A helical minibinder against a COX assembly mitochondrial protein

The binder covers a largely basic surface of a COX assembly mitochondrial protein from the red algal group Rhodymeniophycidae. This surface joins a helix rich in lysine and arginine, a loop near the amino terminus, and a later stretch bearing a tyrosine. All structures and outcomes here are computed predictions, and real binding may differ.

Target sequence: MSHQTGRDIVSQAELEDLVAARASRDPVPILKHKADAVVMRRLKDVALRGCEGHVRTLAECSEGRLLSVVWHCRAFSKAVDQCMREYGADEHLKDELRRRHGAKYPRAVKGYRESSNIIEEKTEATT

Starting binder: SNELDRILDILKEIAVAVINEGKEEVLDRKAKEVASYFSSEDSARIERRIKEIVRRGKREGKSASEVLDELEDFALDEMDKQ

Folding the sequences together gives this model.
Amino acid sequence: MSHQTGRDIVSQAELEDLVAARASRDPVPILKHKADAVVMRRLKDVALRGCEGHVRTLAECSEGRLLSVVWHCRAFSKAVDQCMREYGADEHLKDELRRRHGAKYPRAVKGYRESSNIIEEKTEATT
Amino acid sequence: SNELDRILDILKEIAVAVINEGKEEVLDRKAKEVASYFSSEDSARIERRIKEIVRRGKREGKSASEVLDELEDFALDEMDKQ
């Protein structure tokens, strides 16, 4: 449970809370451009926390297989890449991060939209 | 490449180094570095506020994530004033 690294921004507890909350259908704030960029950067931090098990497994494979690491650890490297991409593509997670940012910093909010899961929201991309 | 990304990177470095790693000695230099992206009229005030947010957050036991949130919100508000 506890972490020894001093570089982690997102705790395991924060990750678990975010994952549980991403099913929310609450309205999603439309953030100012720079604020949305901050949210997307935080998503990367969430992904690093969520994928740390895969990163650890890759590191363990690499350390014990100096001569064969390229072949035997390729699958673990691909697992890390896939995990990071899954977090980066999770629109429900992005929207929950936007909700939390907007609730904490209302001045960053330009408006609200319905959750991307609503079928009526199938029209062209918003601007 | 852009100034926003660079500012946000330095703010993350501050939060991690000071809150998680206890390296408060980097705060003065990095806060000045962030402040240098702003007008000379505002630079000293911005530097002071960054240090205040970090030191208060440390004193109050805030996480690196909580301190970083405050730093980012402050910096974005200051950018909007430019």
């Amino acid at each position: 449970m506890s972490h020894q690294t001093g570089r982690d921004i997102v705790s395991q507890a924060e990750l678990e809370d975010l994952v549980a909350a991403r099913a929310s259908r609450d309205p999603v704030p439309i953030l100012k451009h720079k604020a949305d960029a901050v949210v997307m950067r935080r998503l990367k931090d969430v992904a690093l926390r969520g994928c740390e098990g895969h990163v650890r497994t890759l590191a363990e494979c690499s350390e014990g297989r100096l001569l064969s690491v390229v072949w035997h650890c390729r699958a673990f490297s691909k697992a890390v890449d896939q995990c990071m991409r899954e977090y980066g593509a999770d629109e429900h997670l992005k929207d929950e991060l936007r909700r939390r940012h907007g609730a904490k910093y209302p001045r960053a909010v330009k408006g609200y939209r319905e959750s991307s899961n609503i079928i009526e929201e199938k029209t062209e991309a918003t601007t | 490449s852009n100034e926003l990304d660079r500012i946000l990177d330095i703010l993350k470095e501050i939060a991690v180094a000071v809150i998680n790693e206890g390296k408060e000695e980097v705060l003065d230099r990095k806060a000045k570095e962030v402040a240098s992206y702003f007008s000379s009229e505002d630079s000293a005030r911005i530097e002071r506020r960054i240090k205040e947010i970090v030191r208060r957050g440390k004193r109050e036991g805030k996480s690196a994530s909580e301190v970083l949130d405050e730093l980012e919100d402050f910096a974005l508000d200051e950018m909007d004033k430019q």

The 82-residue binder presents its first and fourth helices to the target. Each round edits the current lead, initially this starting design, and the edits are discarded unless they produce a new lead.

The first round changes glutamate 41 to serine and leucine 76 to phenylalanine, and is predicted to weaken the association greatly. Binder Glu41 lies in a loop without steady target contact, while Leu76, in the fourth helix, rests against target Lys34, Ala35 and Val38. The variant has no reliable pose, perhaps because the ring is too bulky there.

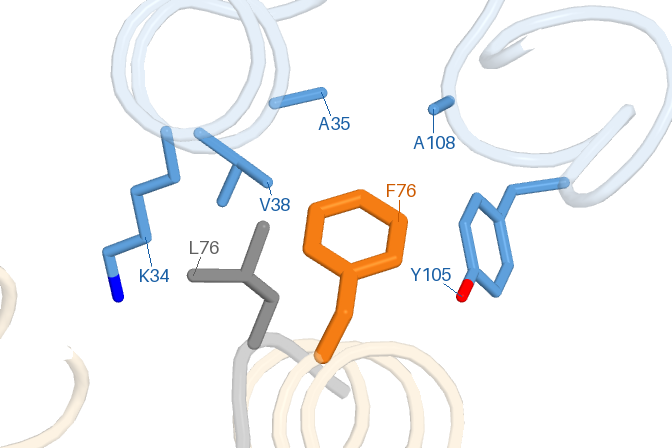
Leucine 76 to phenylalanine near target Lys34, Ala35 and Val38, with the old side chain gray, the new one orange and target residues blue. In every panel, a dashed line is a polar contact in that particular model; the text counts only contacts that most of the models share.

Leucine 68 to phenylalanine with aspartate 69 to glutamate is a large predicted loss for binding. These fourth-helix positions still reach target Ile9, Arg42 and Lys104, but position 69 stops packing on target Tyr105. The first helix also loses contacts with target Asp8, Ile9 and Val38, suggesting that the larger side chains displace it.

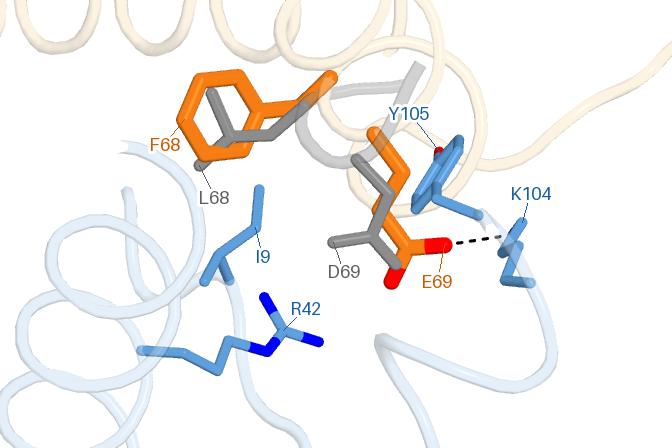
Leucine 68 to phenylalanine and aspartate 69 to glutamate, with target Ile9, Arg42, Lys104 and Tyr105.

For glutamate 21 to methionine with aspartate 69 to leucine, the computed result is a loss relative to the current lead. First-helix position 21 makes no steady contact either way. Leu69 lies against target His101, Lys104 and Tyr105, but this packing probably cannot replace the aspartate's salt bridges to target Arg42 and Lys104.

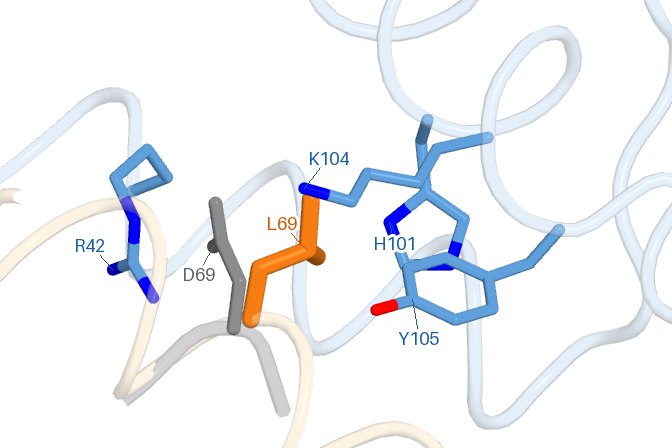
Aspartate 69 to leucine, with target Arg42, His101, Lys104 and Tyr105.

With glutamate 72 to arginine and leucine 76 to lysine, the predicted strength of binding shrinks sharply. Fourth-helix Glu72 normally packs on target Val38 and pairs with target Arg42. Both edits bring positive charge to a basic surface, which may explain why no dependable pose emerges.

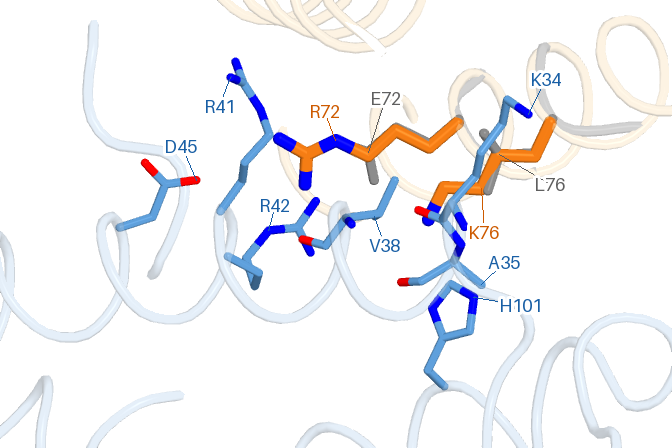
Glutamate 72 to arginine and leucine 76 to lysine, overlaid on the earlier pose near target Lys34, Val38 and Arg42.

Aspartate 9 to tryptophan with methionine 79 to aspartate weakens the modelled association. First-helix Asp9 forms a salt bridge with target Arg41, whereas the tryptophan only grazes target Ser2. Fourth-helix position 79 trades packing on target Lys34 for a salt bridge with it, apparently without making up the difference.

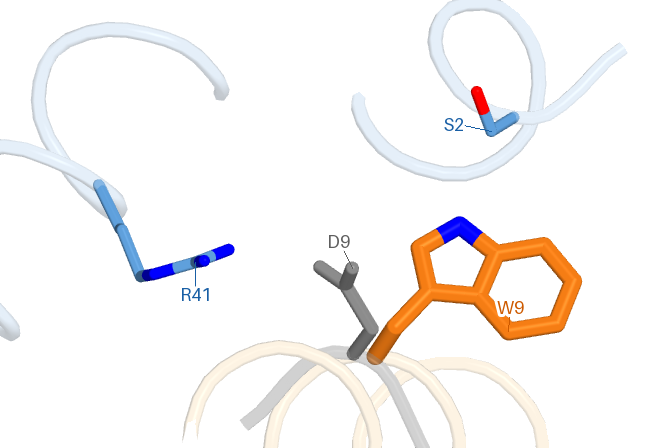
Aspartate 9 to tryptophan, with target Ser2 and Arg41.

Glutamate 3 to lysine with aspartate 73 to histidine is predicted to be roughly binding-neutral. Position 3, in the first helix, has no steady partner before or after. In the fourth, His73 leans on target Tyr105 as the aspartate does, so an acid seems dispensable here.

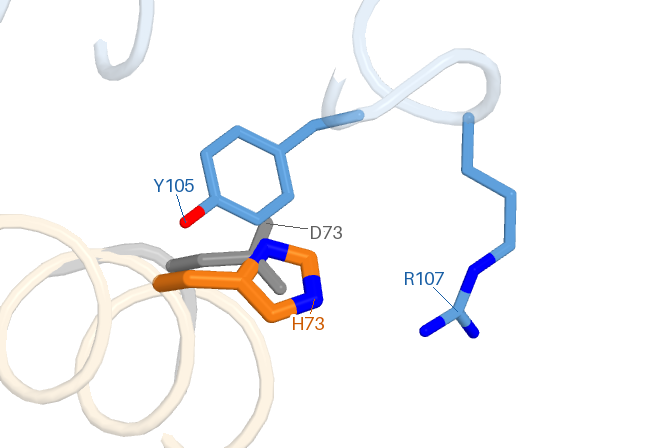
Aspartate 73 to histidine, with target Tyr105 and Arg107.

For glutamate 72 to valine with aspartate 73 to glutamine, the prediction is a heavy loss, with no trustworthy pose. Valine cannot reproduce the salt bridge to target Arg42. Since position 73 tolerates histidine, the edit at 72 is the likelier cause.

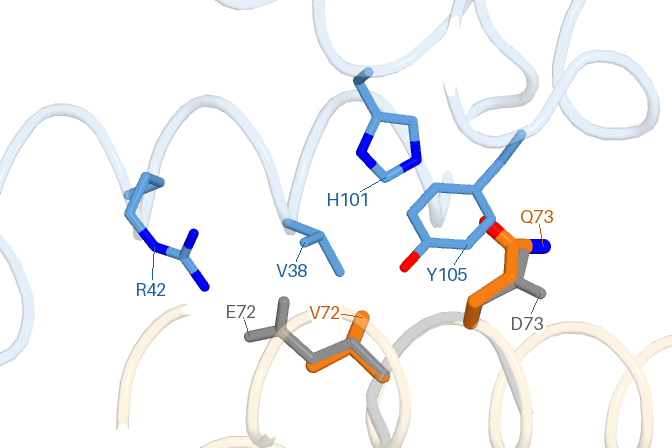
Glutamate 72 to valine and aspartate 73 to glutamine, overlaid on the earlier pose near target Val38, Arg42 and Tyr105.

With asparagine 20 to threonine and aspartate 77 to tryptophan, predicted binding persists at about the same strength. First-helix Thr20 keeps the hydrogen bond to the backbone of target Asp8 and adds packing. Fourth-helix Trp77 lies against target Arg107, and the salt bridge to that arginine passes from binder Asp77 to Asp73, perhaps compensating.

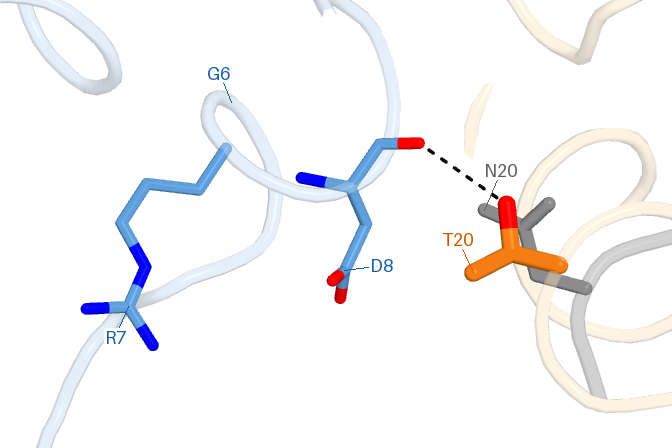
Asparagine 20 to threonine, with target Gly6, Arg7 and Asp8.

Aspartate 5 to alanine with leucine 8 to threonine is expected to weaken the association. In the first helix, Ala5 gives up a salt bridge and scarcely reaches target Arg41. Thr8 offers that arginine a hydrogen bond, but loses the leucine's packing on it and on target Val38. Either loss could matter.

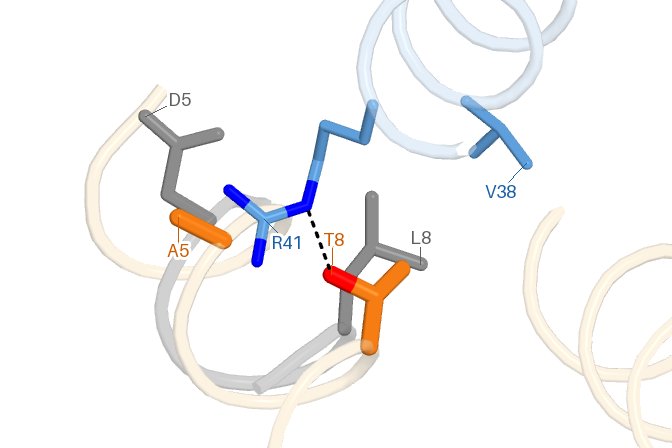
Aspartate 5 to alanine and leucine 8 to threonine, with target Val38 and Arg41.

Valine 16 to threonine with aspartate 80 to alanine is a modelled loss for binding. First-helix Thr16 retains contact with target Ile9 and adds target Arg7, although it is more polar than valine. Ala80, in the fourth helix, forfeits a salt bridge to target Lys32, a plausible cost.

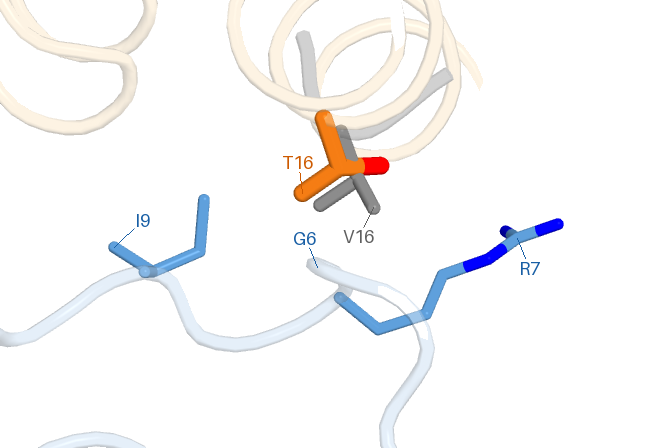
Valine 16 to threonine, with target Gly6, Arg7 and Ile9.

For glutamate 21 to threonine with serine 65 to glutamine, the computed result is near parity with the current lead. Position 21 remains without a steady partner. Fourth-helix Gln65 sits against target Ile9 like the serine, suggesting room for a longer polar side chain.

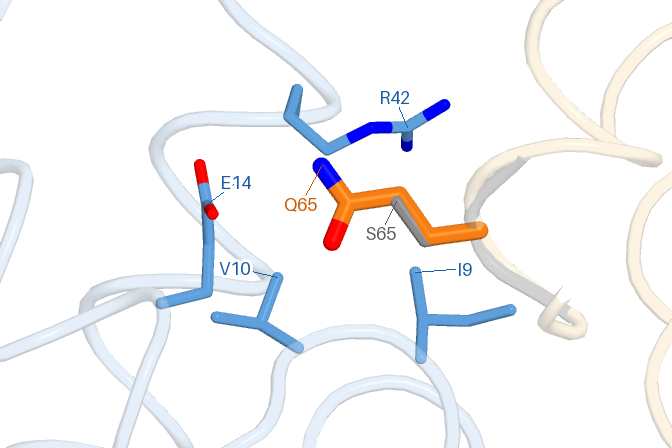
Serine 65 to glutamine, with target Ile9, Glu14 and Arg42.

With glutamate 21 to lysine and leucine 76 to alanine, the expected strength of binding falls steeply. Lys21 now touches target Arg7, while the binder's Val16 and Asn20 lose their hold on that loop. Ala76 keeps target Lys34 but no longer reaches Ala35 or Val38, probably leaving a nonpolar patch uncovered.

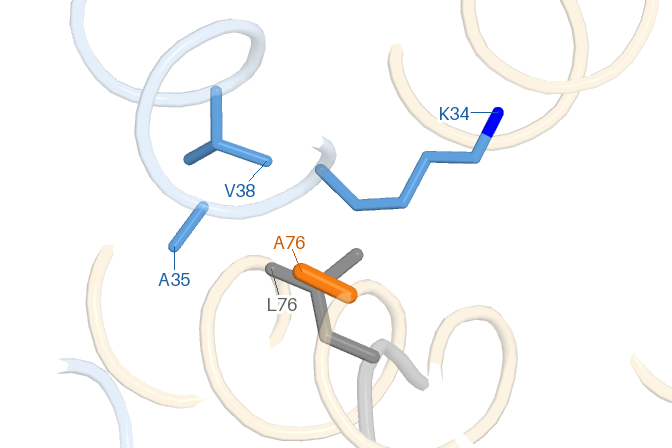
Leucine 76 to alanine, with target Lys34, Ala35 and Val38.

Aspartate 42 to serine with aspartate 73 to asparagine strengthens the predicted association, and the variant becomes the current lead. Binder position 42, in the third helix, has no steady target contact, and Asn73 still rests on target Tyr105. Binder Lys12 no longer sits close to the like charge of target Arg41, but weaker variants share that change, so the contacts leave the gain unexplained.

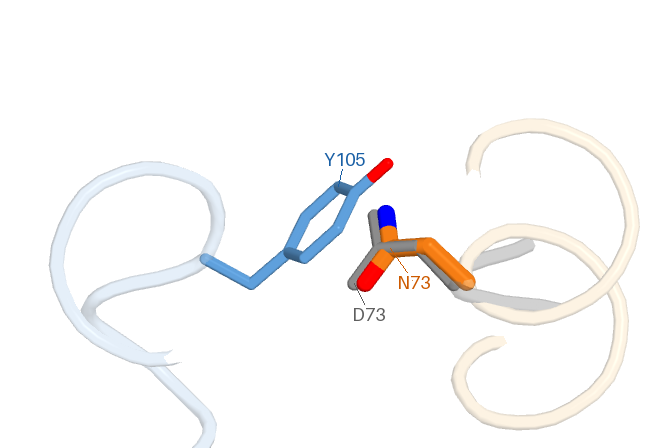
Aspartate 73 to asparagine, with target Tyr105.

Glutamate 21 to asparagine with leucine 76 to isoleucine is a predicted gain for binding, and both edits are carried forward. Asn21 drops the faint contacts that the current lead's glutamate makes with target Gln4, Thr5 and Gly6. Ile76 covers target Lys34, Ala35 and Val38 as leucine does, and binder Asp80 gains a salt bridge to that lysine. The branched side chain may fit better, though neither edit is tested alone.

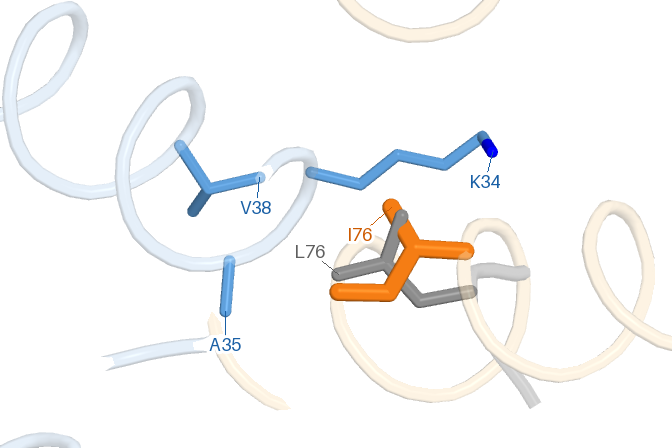
Leucine 76 to isoleucine, with target Lys34, Ala35 and Val38.

For glutamate 72 to valine with aspartate 80 to glutamate, the modelled result is a large loss, and the pose becomes uncertain. The edit at 80 preserves the charge that pairs with target Lys34, while Val72 removes the charge facing target Arg42. Every variant lacking Glu72 fares this badly, which implicates that glutamate.

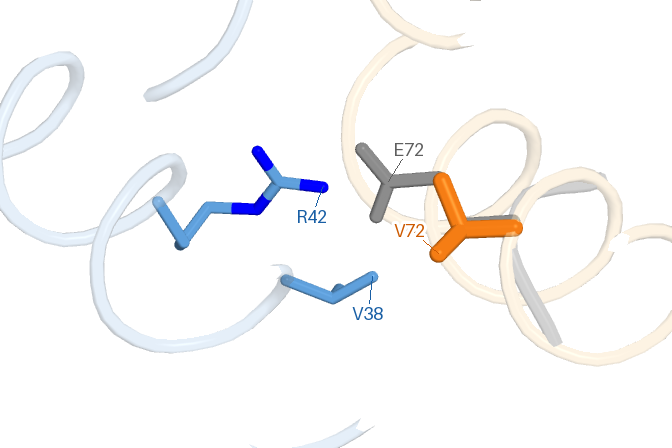
Glutamate 72 to valine, overlaid on the earlier pose near target Val38 and Arg42.

With alanine 15 to valine and asparagine 73 to serine, the predicted strength of binding grows, making this the current lead. First-helix Val15 brushes target Ile9, which the alanine does not steadily reach. Ser73 stays against target Tyr105 and adds a hydrogen bond to target Arg107. Binder Ser65 also gains a backbone hydrogen bond with target Ile9, though binder Val16 leaves that residue. The added bonds may contribute.

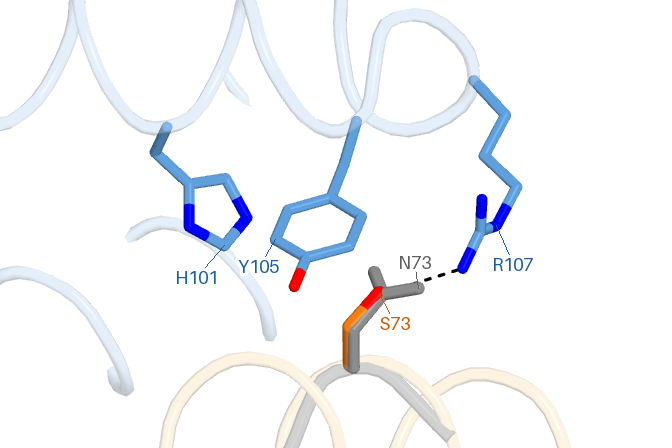
Asparagine 73 to serine, with target His101, Tyr105 and Arg107.

Leucine 8 to tyrosine with aspartate 9 to glutamine greatly weakens the computed association. Binder Tyr8 keeps target Arg41 and hydrogen-bonds to target Asp45, but abandons target Val38. Gln9 loses the salt bridge to that arginine, and the hydrogen bonds gained in the previous round disappear. A new polar contact seems poor compensation.

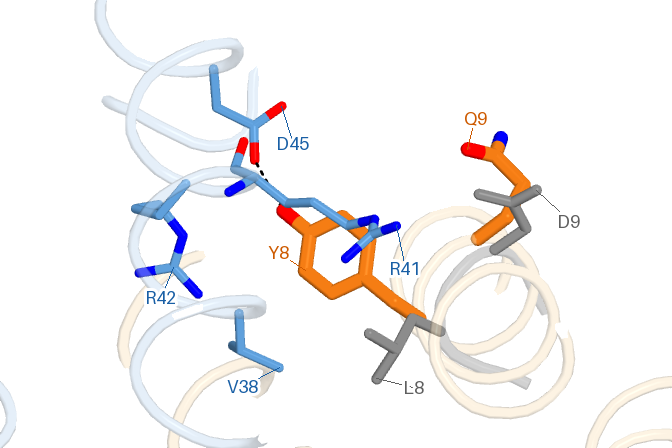
Leucine 8 to tyrosine and aspartate 9 to glutamine, with target Val38, Arg41 and Asp45.

Asparagine 20 to threonine with serine 73 to aspartate is about binding-neutral in the prediction. Thr20 again keeps the backbone hydrogen bond to target Asp8 and adds packing. Asp73 retains target Tyr105 but loses the hydrogen bond to target Arg107, so the changes may offset each other.

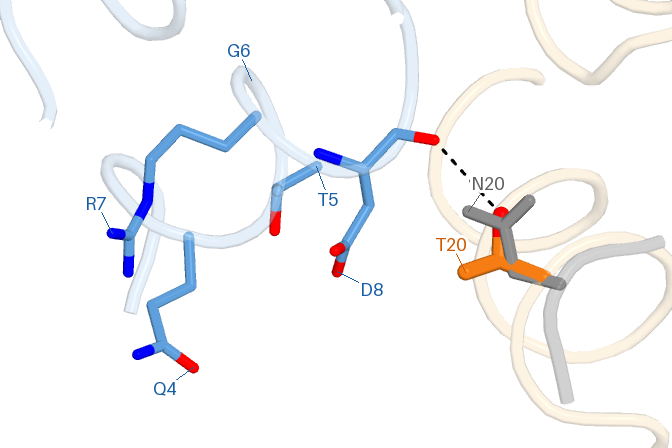
Asparagine 20 to threonine, with target Gly6, Arg7 and Asp8.

The best design overall comes from the sixteenth round and carries Val15, Asn21, Ser42, Ser73 and Ile76. It is predicted to bind far better than the start, with a confidently modelled interface.

Final binder: SNELDRILDILKEIVVAVINNGKEEVLDRKAKEVASYFSSESSARIERRIKEIVRRGKREGKSASEVLDELESFAIDEMDKQ

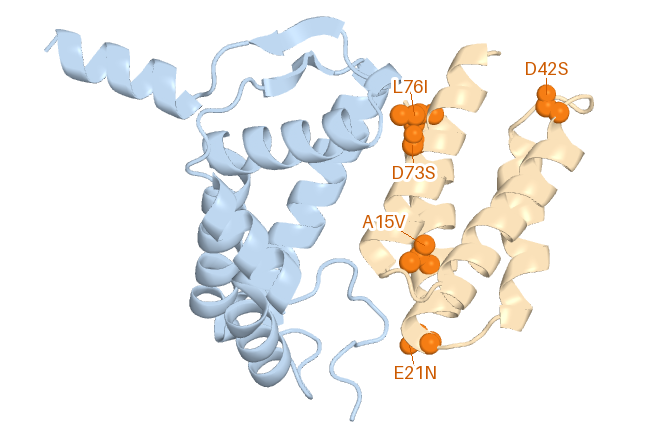
The final complex, with the target pale blue, the binder pale orange and side chains that differ from the start as orange spheres.

Although paired edits limit what can be credited to any one position, the predictions favor medium-sized aliphatic side chains flanked by acids. On the binder, Leu8 and Ile76 cover the area around target Val38, and Leu68 meets target Ile9. Asp5 and Asp9 pair with target Arg41, Asp69 and especially Glu72 with target Arg42, and Asp80 with target Lys34. Binder position 73 accepts several polar residues against target Tyr105, with serine also reaching target Arg107, while asparagine or threonine at 20 holds the backbone of target Asp8.

The predictions disfavor removing those acids, lengthening Asp69, placing aromatic rings at binder positions 8, 68 or 76, shrinking 8 or 76, and putting positive charge at 72 or 76.